# Mutating a Helical Minibinder Against Phage Baseplate Assembly Protein V

The starting design was a 64-residue minibinder with two helices, modelled against phage baseplate assembly protein V from Acetobacteraceae.

Target sequence: MSGPLGADAHTHRVLGEHDRQIASMARLGVVAAVQGLCARVAIGSLLTDWLYTLTPRAAQGAVWWQPSVGEQVVVLALHGDVSQGVILGSIWQDKYPPPAQGAVWGKRFSDGTLLTYDPQSHALTLEGGQSPLAIHVKNATLKAESLTLNAPSVHCTGSMVVEGDVTAKGVSVAGHVHGGVKSGSEETSAPS

Starting binder: SNKSQEEKEEEFFELAQEFIEKLFEYMELEENGDDGSEEELDEVFQELKSLAKKIMKIFKEIMQ

Co-folded model of the target and the binder:
């Protein structure tokens, strides 16, 4: 008596085995140790051997990124053999970036600092919040159609050459005049 | 021959990203239990298998 109920049960069991094969092929784990290009991953009570990670080589300036201990990663292991698996990448929640029409590339640091590039708008953004920014280079060139410095103070330790003009409180450095001639003890009026 | 190594590494990253995205798609479909989703689940399953094979192949070529 192997009627339709038997066929349905067999089909359901085969589909259940496909789900189990997917789960064994792609394993979530936590990085337990790092060394060079390799990491060991804890998957439940299982600790893998040293598995490779790769970073994309963006054009000529390759990005090197070593996984951190405690990072959650996806391990691909055909036939469930994690000893020959490869680390595909991290799946941290910041894979859901702010709304963008396309993929936004970036890095979120543990303090919330965010460096992003949006390939749709071509916007390059550094959001530091509370973090300091230091640039230590031999030479720096900043070229833009406009530059805004919004800070309570700006300190320059060396000389400054400005080919245009500098205006402070409406007074032009290049074009201002002085009242007050060579006569005796009088003072000029206060600037206004 | 030198340029093919860089292309292989870029392909690996693209395939890995696609695999992870498809994996979450499969998990969402399975969890939601949509009545019409068995065919869609199988299609995504076959895509996952194909991506996994491509990833492992390109990975082995990179490591040579």
């Amino acid at each position: 008596m192997s009627g339709p109920l038997g066929a349905d049960a067999h089909t359901h069991r085969v589909l259940g085995e496909h789900d189990r094969q997917i789960a064994s092929m792609a394993r979530l784990g936590v990085v337990a140790a790092v060394q060079g290009l390799c990491a060991r991953v804890a998957i439940g009570s299982l600790l893998t051997d040293w598995l490779y990670t790769l970073t994309p080589r963006a054009a000529q300036g390759a990005v090197w990124w070593q996984p951190s201990v405690g990072e959650q990663v996806v391990v691909l292991a055909l036939h469930g053999d994690v000893s020959q698996g490869v680390i595909l990448g991290s799946i941290w929640q910041d894979k859901y970036p702010p709304p963008a029409q396309g993929a936004v590339w970036g890095k979120r640091f543990s303090d919330g600092t965010l460096l992003t590039y949006d390939p749709q708008s071509h916007a390059l953004t550094l959001e530091g919040g509370q973090s300091p920014l230091a640039i230590h280079v031999k030479n720096a060139t900043l070229k833009a159609e406009s530059l805004t410095l919004n800070a309570p103070s700006v300190h320059c330790t060396g000389s400054m050459v400005v080919e245009g003009d500098v205006t402070a409180k409406g007074v032009s450095v290049a074009g201002h005049v002085h009242g007050g001639v060579k006569s005796g003890s009088e003072e000029t009026s206060a600037p206004s | 021959s030198n340029k093919s190594q860089e292309e292989k590494e870029e392909e690996f990253f693209e395939l890995a990203q696609e695999f992870i995205e498809k994996l979450f798609e499969y998990m969402e479909l399975e969890e939601n239990g949509d009545d019409g989703s068995e065919e869609e689940l199988d299609e995504v399953f076959q895509e996952l298998k194909s991506l996994a094979k491509k990833i492992m192949k390109i990975f082995k070529e990179i490591m040579q």

The binder lay across two target surfaces. Its F12, F19, I20 and F59 covered a hydrophobic patch of strands and loops that included target L54, V74, L76, V86 and L88. Its Y26, E30 and F45 faced a target helix carrying H18, D19 and I22. All structures and binding effects described here were predicted by computation, not measured in a laboratory.

## 1. E9Q/L23I/Y26F

Binder E9 formed a salt bridge with target R57, L23 grazed target I22 and A26, and Y26 hydrogen-bonded to target D19 while resting on I22. The candidate was a poorer predicted binder than the start and could not be placed reliably. Removing both a charge and a hydroxyl may have cost it two polar anchors.

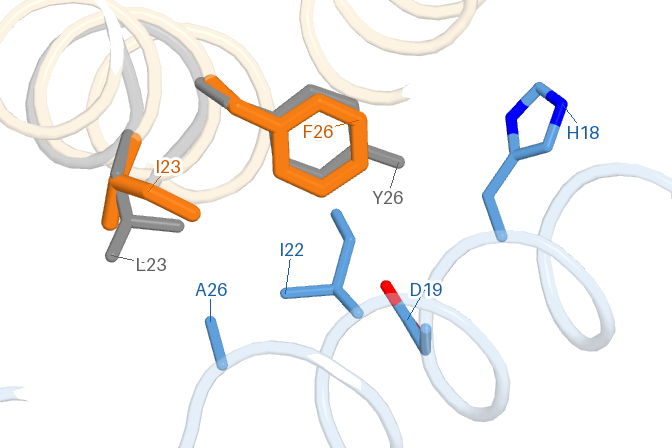
Y26F and L23I near target H18, D19, I22 and A26, with old side chains gray, new ones orange and target residues blue. Each close-up shows one of several predicted models, with close polar atoms joined by dashes; only those that persist from model to model count as bonds in the text.

## 2. E30D/F45I/I55H

Binder E30 sat near the like charge of target D19, F45 contacted target H18 and I22, and I55 met target L76. The calculation disfavored these mutations and left the binding geometry uncertain. Aspartate kept the negative charge, while the other changes probably weakened hydrophobic packing.

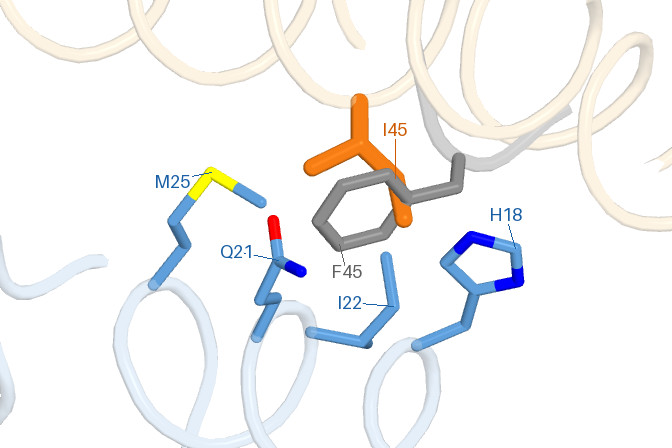
F45I beside target H18, Q21, I22 and M25.

## 3. S4T/F13W/E30R

Binder S4 lay in a loop without lasting target contact, F13 rested on target P56, and E30 faced target D19. Predicted binding was about unchanged, so the start remained the current lead. W13 kept the P56 contact, and R30 reached target L15 and formed a salt bridge with D19. The charge pairing was apparently either insufficient or offset by the other mutations.

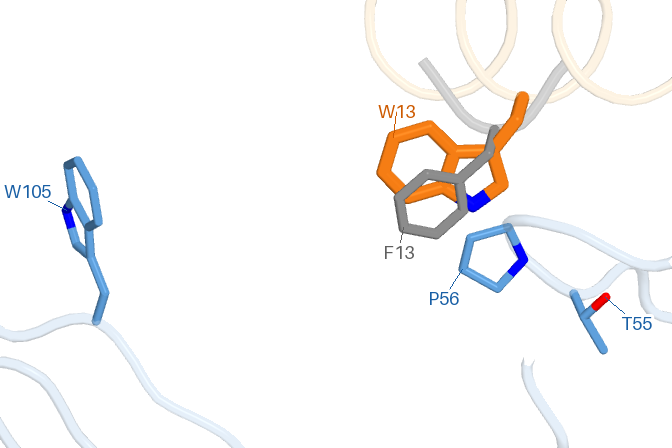
F13W with target T55, P56 and W105.

## 4. E9S/Q17I/L48F

Binder E9 paired with target R57, Q17 had no steady partner, and L48 lightly touched target I22 and M25. The set was predicted to destabilize the complex, and no dependable arrangement emerged. Loss of the salt bridge or crowding by the new ring could have been responsible.

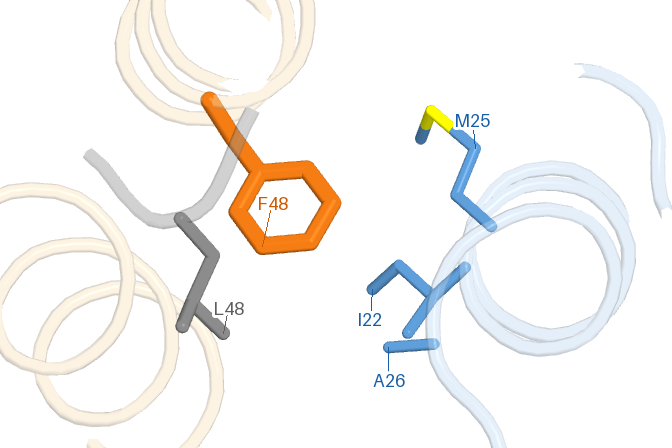
L48F near target I22, M25 and A26.

## 5. F13V/Q17A/I20V

On the binder's first helix, F13 contacted target P56, Q17 had no lasting contact, and I20 lay against target V74 and L88. This candidate was a poorer predicted binder, with no well-defined placement. All three side chains became smaller, which may have left the hydrophobic patch less well covered.

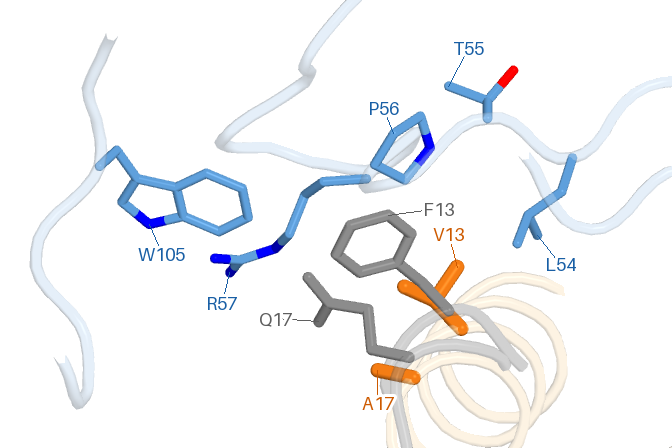
F13V and Q17A near target L54, P56, R57 and W105.

## 6. F13H/E30R/F45Y/M56I

Binder F13 touched target P56, E30 faced target D19, F45 met target H18 and I22, and M56 covered target L76 and L78. The calculation strongly favored this candidate, which became the current lead.

H13 stayed on target P56, while R30 contacted target L15 and formed a salt bridge with D19. Y45 added target Q21, and I56 retained only target L78. Elsewhere, binder F24 gained target L28, F59 gained target L78, and A52 moved from target L76 to M25. Replacing repulsion with attraction plausibly helped, but candidate 3 had made the same bridge without a net gain. The other mutations therefore probably contributed, perhaps through the fit of tyrosine to a partly polar surface.

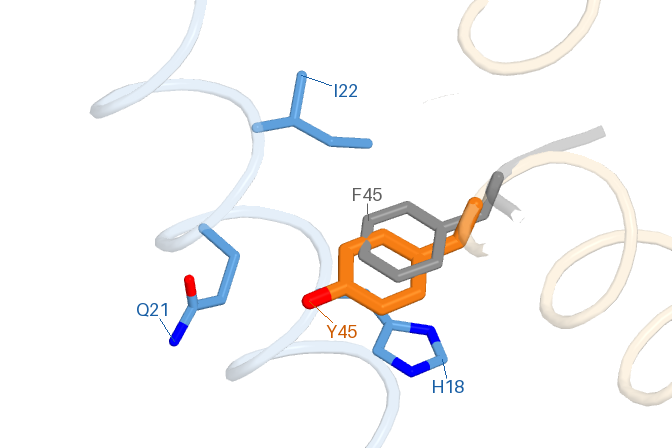
F45Y against target H18, Q21 and I22.

## 7. Y26S/Y45N/K60Q

In the new lead, Y26 engaged target D19 and I22, Y45 lay on target H18, Q21 and I22, and K60 brushed target H79. The result was a much poorer predicted binder whose contacts could not be assigned. Trading two rings for short polar side chains probably stripped packing from the target helix.

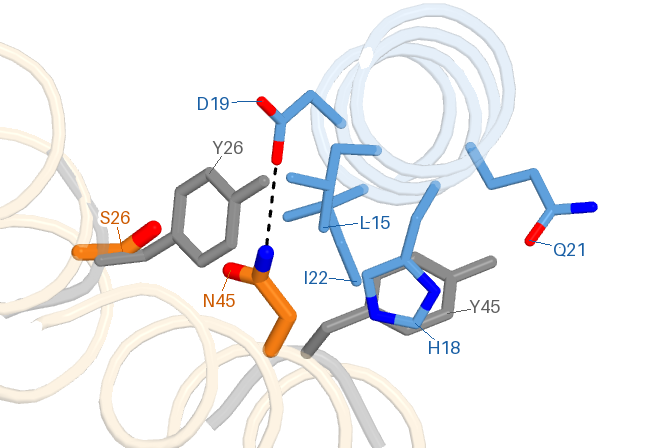
Y45N and Y26S near target H18, D19, Q21 and I22.

## 8. E9D/F12N/R30Y

Binder E9 now only grazed target T55 and R57, F12 covered target L54, V86 and L88, and R30 engaged target L15 and D19. These mutations were predicted to destabilize the complex greatly, and the model offered no trustworthy placement. The likely costs were a hydrophobic anchor at one end of the helix and a salt bridge at the other.

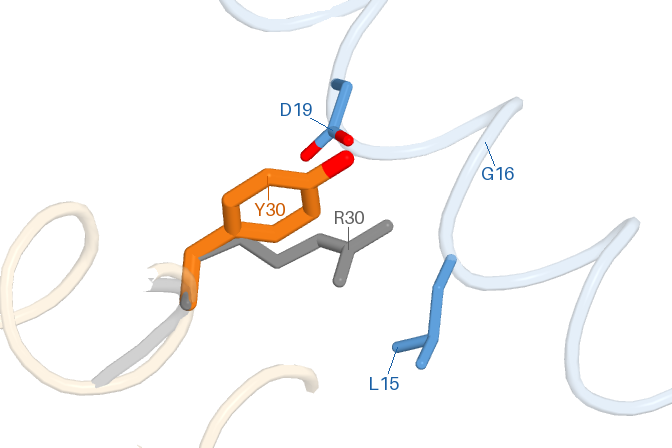
R30Y, superimposed on the earlier design's pose, near target L15, G16 and D19.

## 9. H13V/Y26W/M63I

Binder H13 rested on target P56, Y26 met target D19 and I22, and M63 touched target Y52. The candidate was strongly disfavored by the calculation and found no clear position. Tryptophan may have been unable to reproduce the tyrosine's hydrogen bond, although the two β-branched replacements, which suit helices less well, could also have mattered.

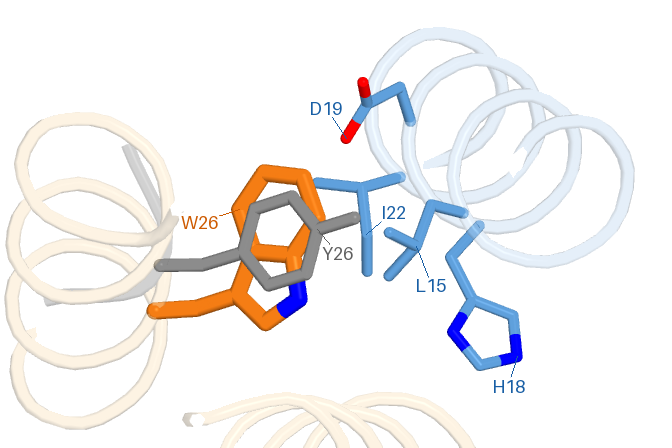
Y26W beside target L15, H18, D19 and I22.

## 10. F24L/E38P/L48K

Binder F24 contacted target L28 and I91, E38 met target T11, and L48 lay against target I22. A much poorer predicted binder resulted, with an uncertain interface. Proline may have disturbed the binder's second helix, and lysine would have brought a charge against a nonpolar side chain.

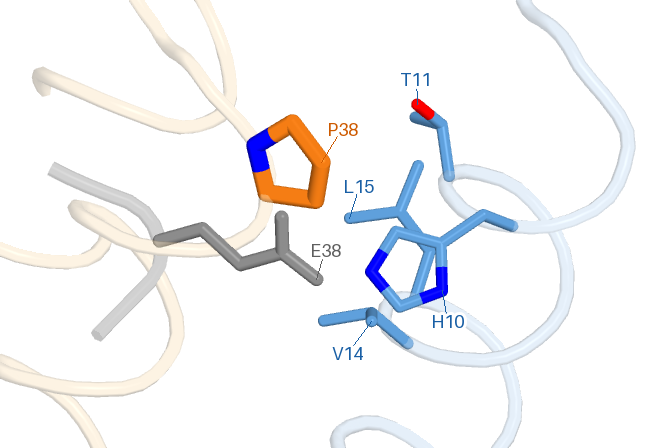
E38P near target H10, T11, V14 and L15.

## 11. F19Y/F24Y/R30H

Binder F19 sat among target M25, A26, L76 and L88, F24 touched target L28 and I91, and R30 paired with target D19. The calculation heavily disfavored the set and gave no reliable contacts. The added hydroxyls may have been costly to bury, and histidine, mostly neutral, would be a weak substitute in a salt bridge.

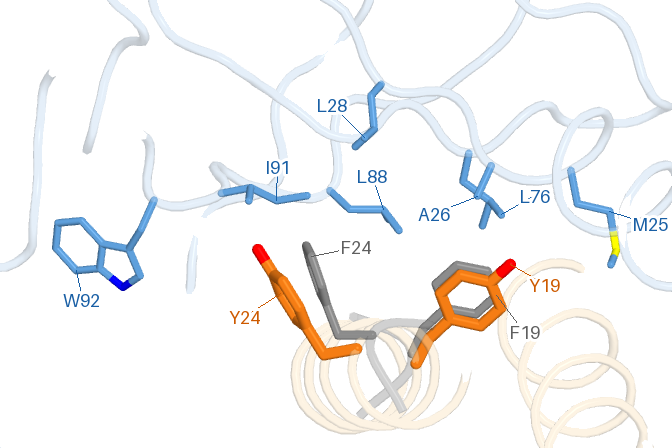
F19Y and F24Y with target M25, A26, L28, L76, L88 and I91.

## 12. F19E/E38D/A52G

Binder F19 occupied the same hydrophobic site, E38 touched target T11, and A52 met target M25. The mutations were predicted to destabilize the complex severely, leaving its geometry unresolved. A carboxylate among nonpolar residues was a likely cause, and glycine may have loosened the second helix.

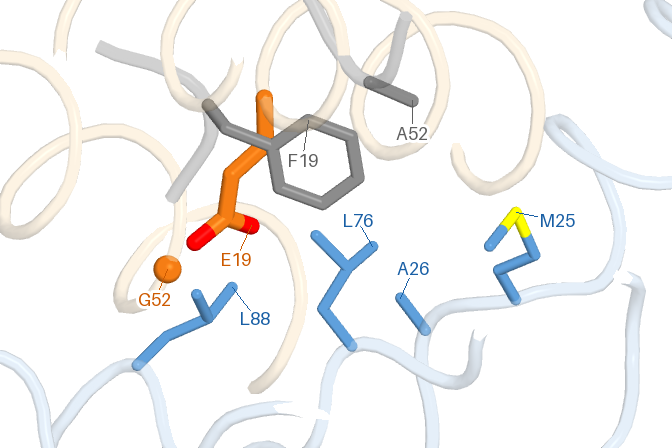
F19E and A52G near target M25, A26, L76 and L88.

## 13. I20V/L23P/R30L

Binder I20 contacted target V74, L88 and G89, L23 skimmed target I22, L28 and V74, and R30 engaged target L15 and D19. This was a far poorer predicted binder, and it could not be positioned with confidence. Proline, lacking a backbone NH, probably disrupted the first helix, while leucine could not maintain the salt bridge.

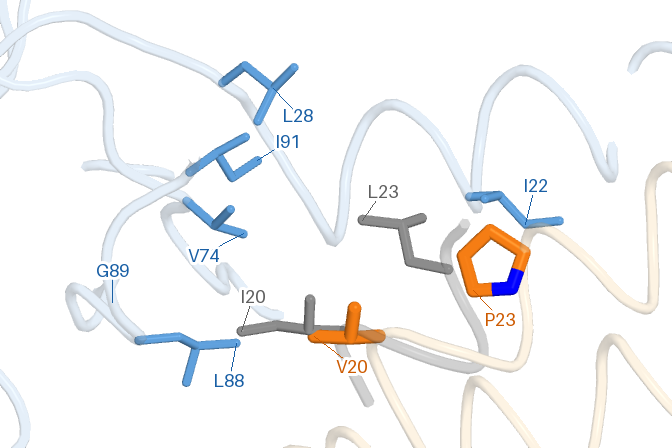
I20V and L23P near target I22, L28, V74 and L88.

## 14. D42I

Binder D42, on the second helix, lay against target H18 and hydrogen-bonded to it. This single mutation was predicted to stabilize the complex and was carried into the current lead. I42 kept the H18 contact without the hydrogen bond, and the distant binder H13 gained a hydrogen bond to the backbone of target T55. The aspartate's bond may not have repaid the cost of partly burying a charge, whereas isoleucine could pack without that penalty.

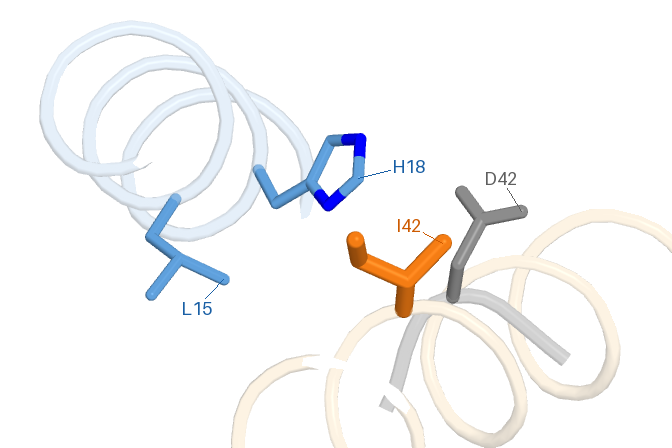
D42I beside target L15 and H18.

## 15. L23K/R30K/E38R

Binder L23 lightly touched target I22, L28 and V74, R30 engaged target L15 and D19, and E38 met target T11. The calculation strongly disfavored the candidate. K30 kept the salt bridge but lost target L15, and K23 only grazed target I22 and A26. R38 contacted target A7, T11 and L15 and hydrogen-bonded to H12, while binder I42 also reached L15. These gains may have been outweighed by placing the charge of K23 in hydrophobic surroundings.

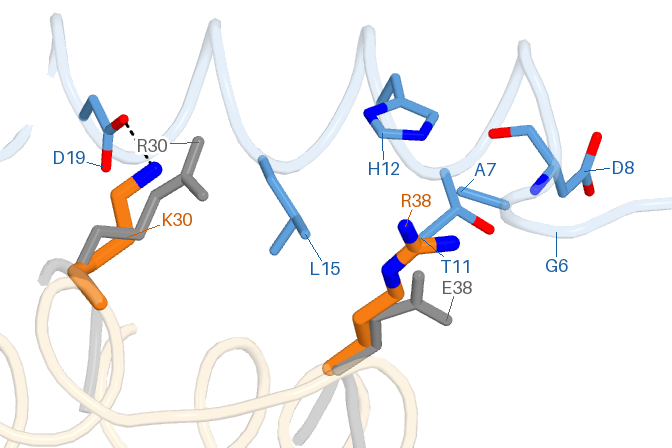
E38R and R30K with target A7, T11, H12, L15 and D19.

## 16. A16S/L23F/F24L

Binder A16 rested on target L88, L23 scarcely reached target I22, L28 and V74, and F24 contacted target L28 and I91. The candidate was a better predicted binder and became the current lead. F23 packed against target I22, A26, R27, L28 and V74, while S16 kept target L88 and L24 retained only target I91. The new ring probably filled space between the target's helix and strands, although it was not tested alone. F24L had also appeared in candidate 10, so that loss may have come from its companions.

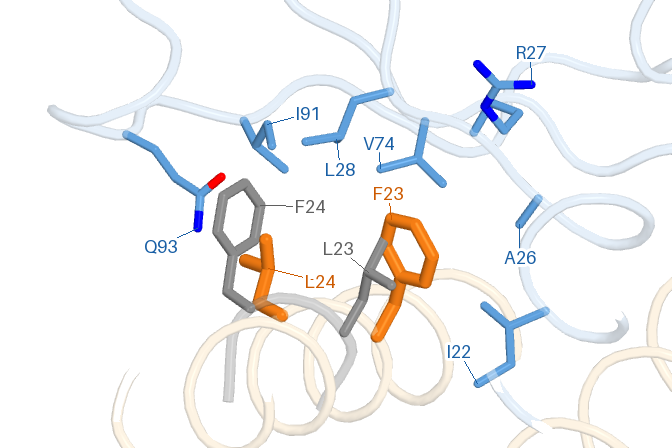
L23F and F24L with target I22, A26, R27, L28, V74 and I91.

## 17. Y26R/D35P/Q46Y

Binder Y26 hydrogen-bonded to target D19 and touched I22, whereas D35 in the loop and Q46 on the second helix had no steady target partners. Favored by the calculation, this candidate became the current lead. R26 formed a salt bridge with target D19 and kept I22, Y46 met target H18, and P35 brushed target L5. Binder I42 gained target V14 and L15, while H13 lost its packing against target T55. A second positive charge at D19 and wider coverage of the target helix may both have helped.

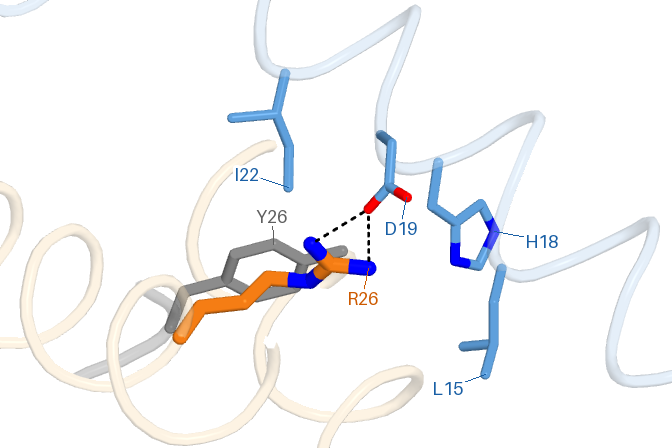
Y26R beside target L15, H18, D19 and I22.

## 18. F23L/Y45I/I62M

Binder F23 spanned target I22, A26, R27, L28 and V74, Y45 covered target H18, Q21 and I22, and I62 touched target L54. The set was predicted to destabilize the complex greatly and was not kept. L23 retained only target V74, I45 met target H18, D19 and I22, and M62 stayed on target L54. Binder K49 gained hydrogen bonds to target H18 and Q21, but binder F19, R30 and E38 lost target M25, L15 and T11, respectively. Removing two rings probably loosened the interface more than the new bonds could offset.

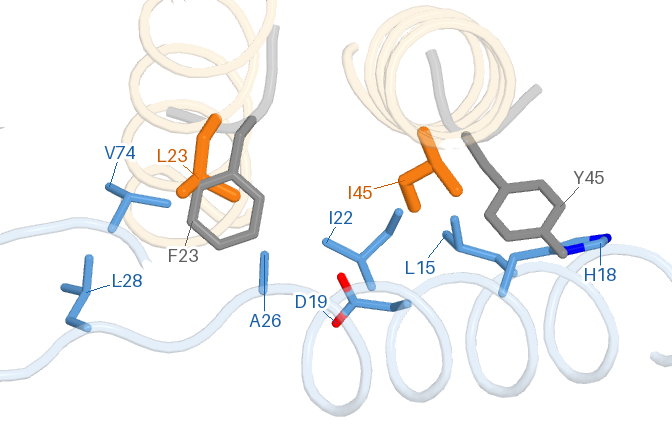
F23L and Y45I near target H18, D19, I22, A26, L28 and V74.

## The final design and the target's preferences

Candidate 17 was the best design overall, a far better predicted binder than the start, with a confidently modelled interface. It combined the mutations of candidates 6, 14, 16 and 17.

Final binder: SNKSQEEKEEEFHELSQEFIEKFLERMELRENGDPGSEEELIEVYYELKSLAKKIIKIFKEIMQ

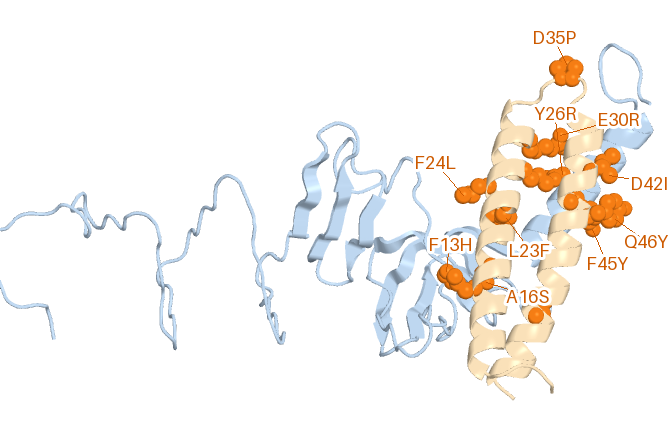
The final complex, with the target pale blue, the binder pale orange and side chains that differ from the start as orange spheres.

The predictions favored broad hydrophobic coverage of the target's strands and loops, supplied by phenylalanines at binder positions 12, 19 and 59 and aliphatic side chains at 20, 55, 56 and 62. At binder position 23, they favored a phenylalanine large enough to reach both helix and strands.

Along the target helix, they favored arginines at binder positions 26 and 30 opposite target D19, with isoleucine at 42 and tyrosines at 45 and 46 around target H18. At the far end, binder E9 paired with target R57.

The calculation disfavored candidates that put polar or charged groups at binder positions 12, 19, 23 or 48, removed the rings at 23 or 45, or introduced proline or glycine into the helices. Only D42I was tested alone, so the other preferences were inferred from combinations and modelled contacts.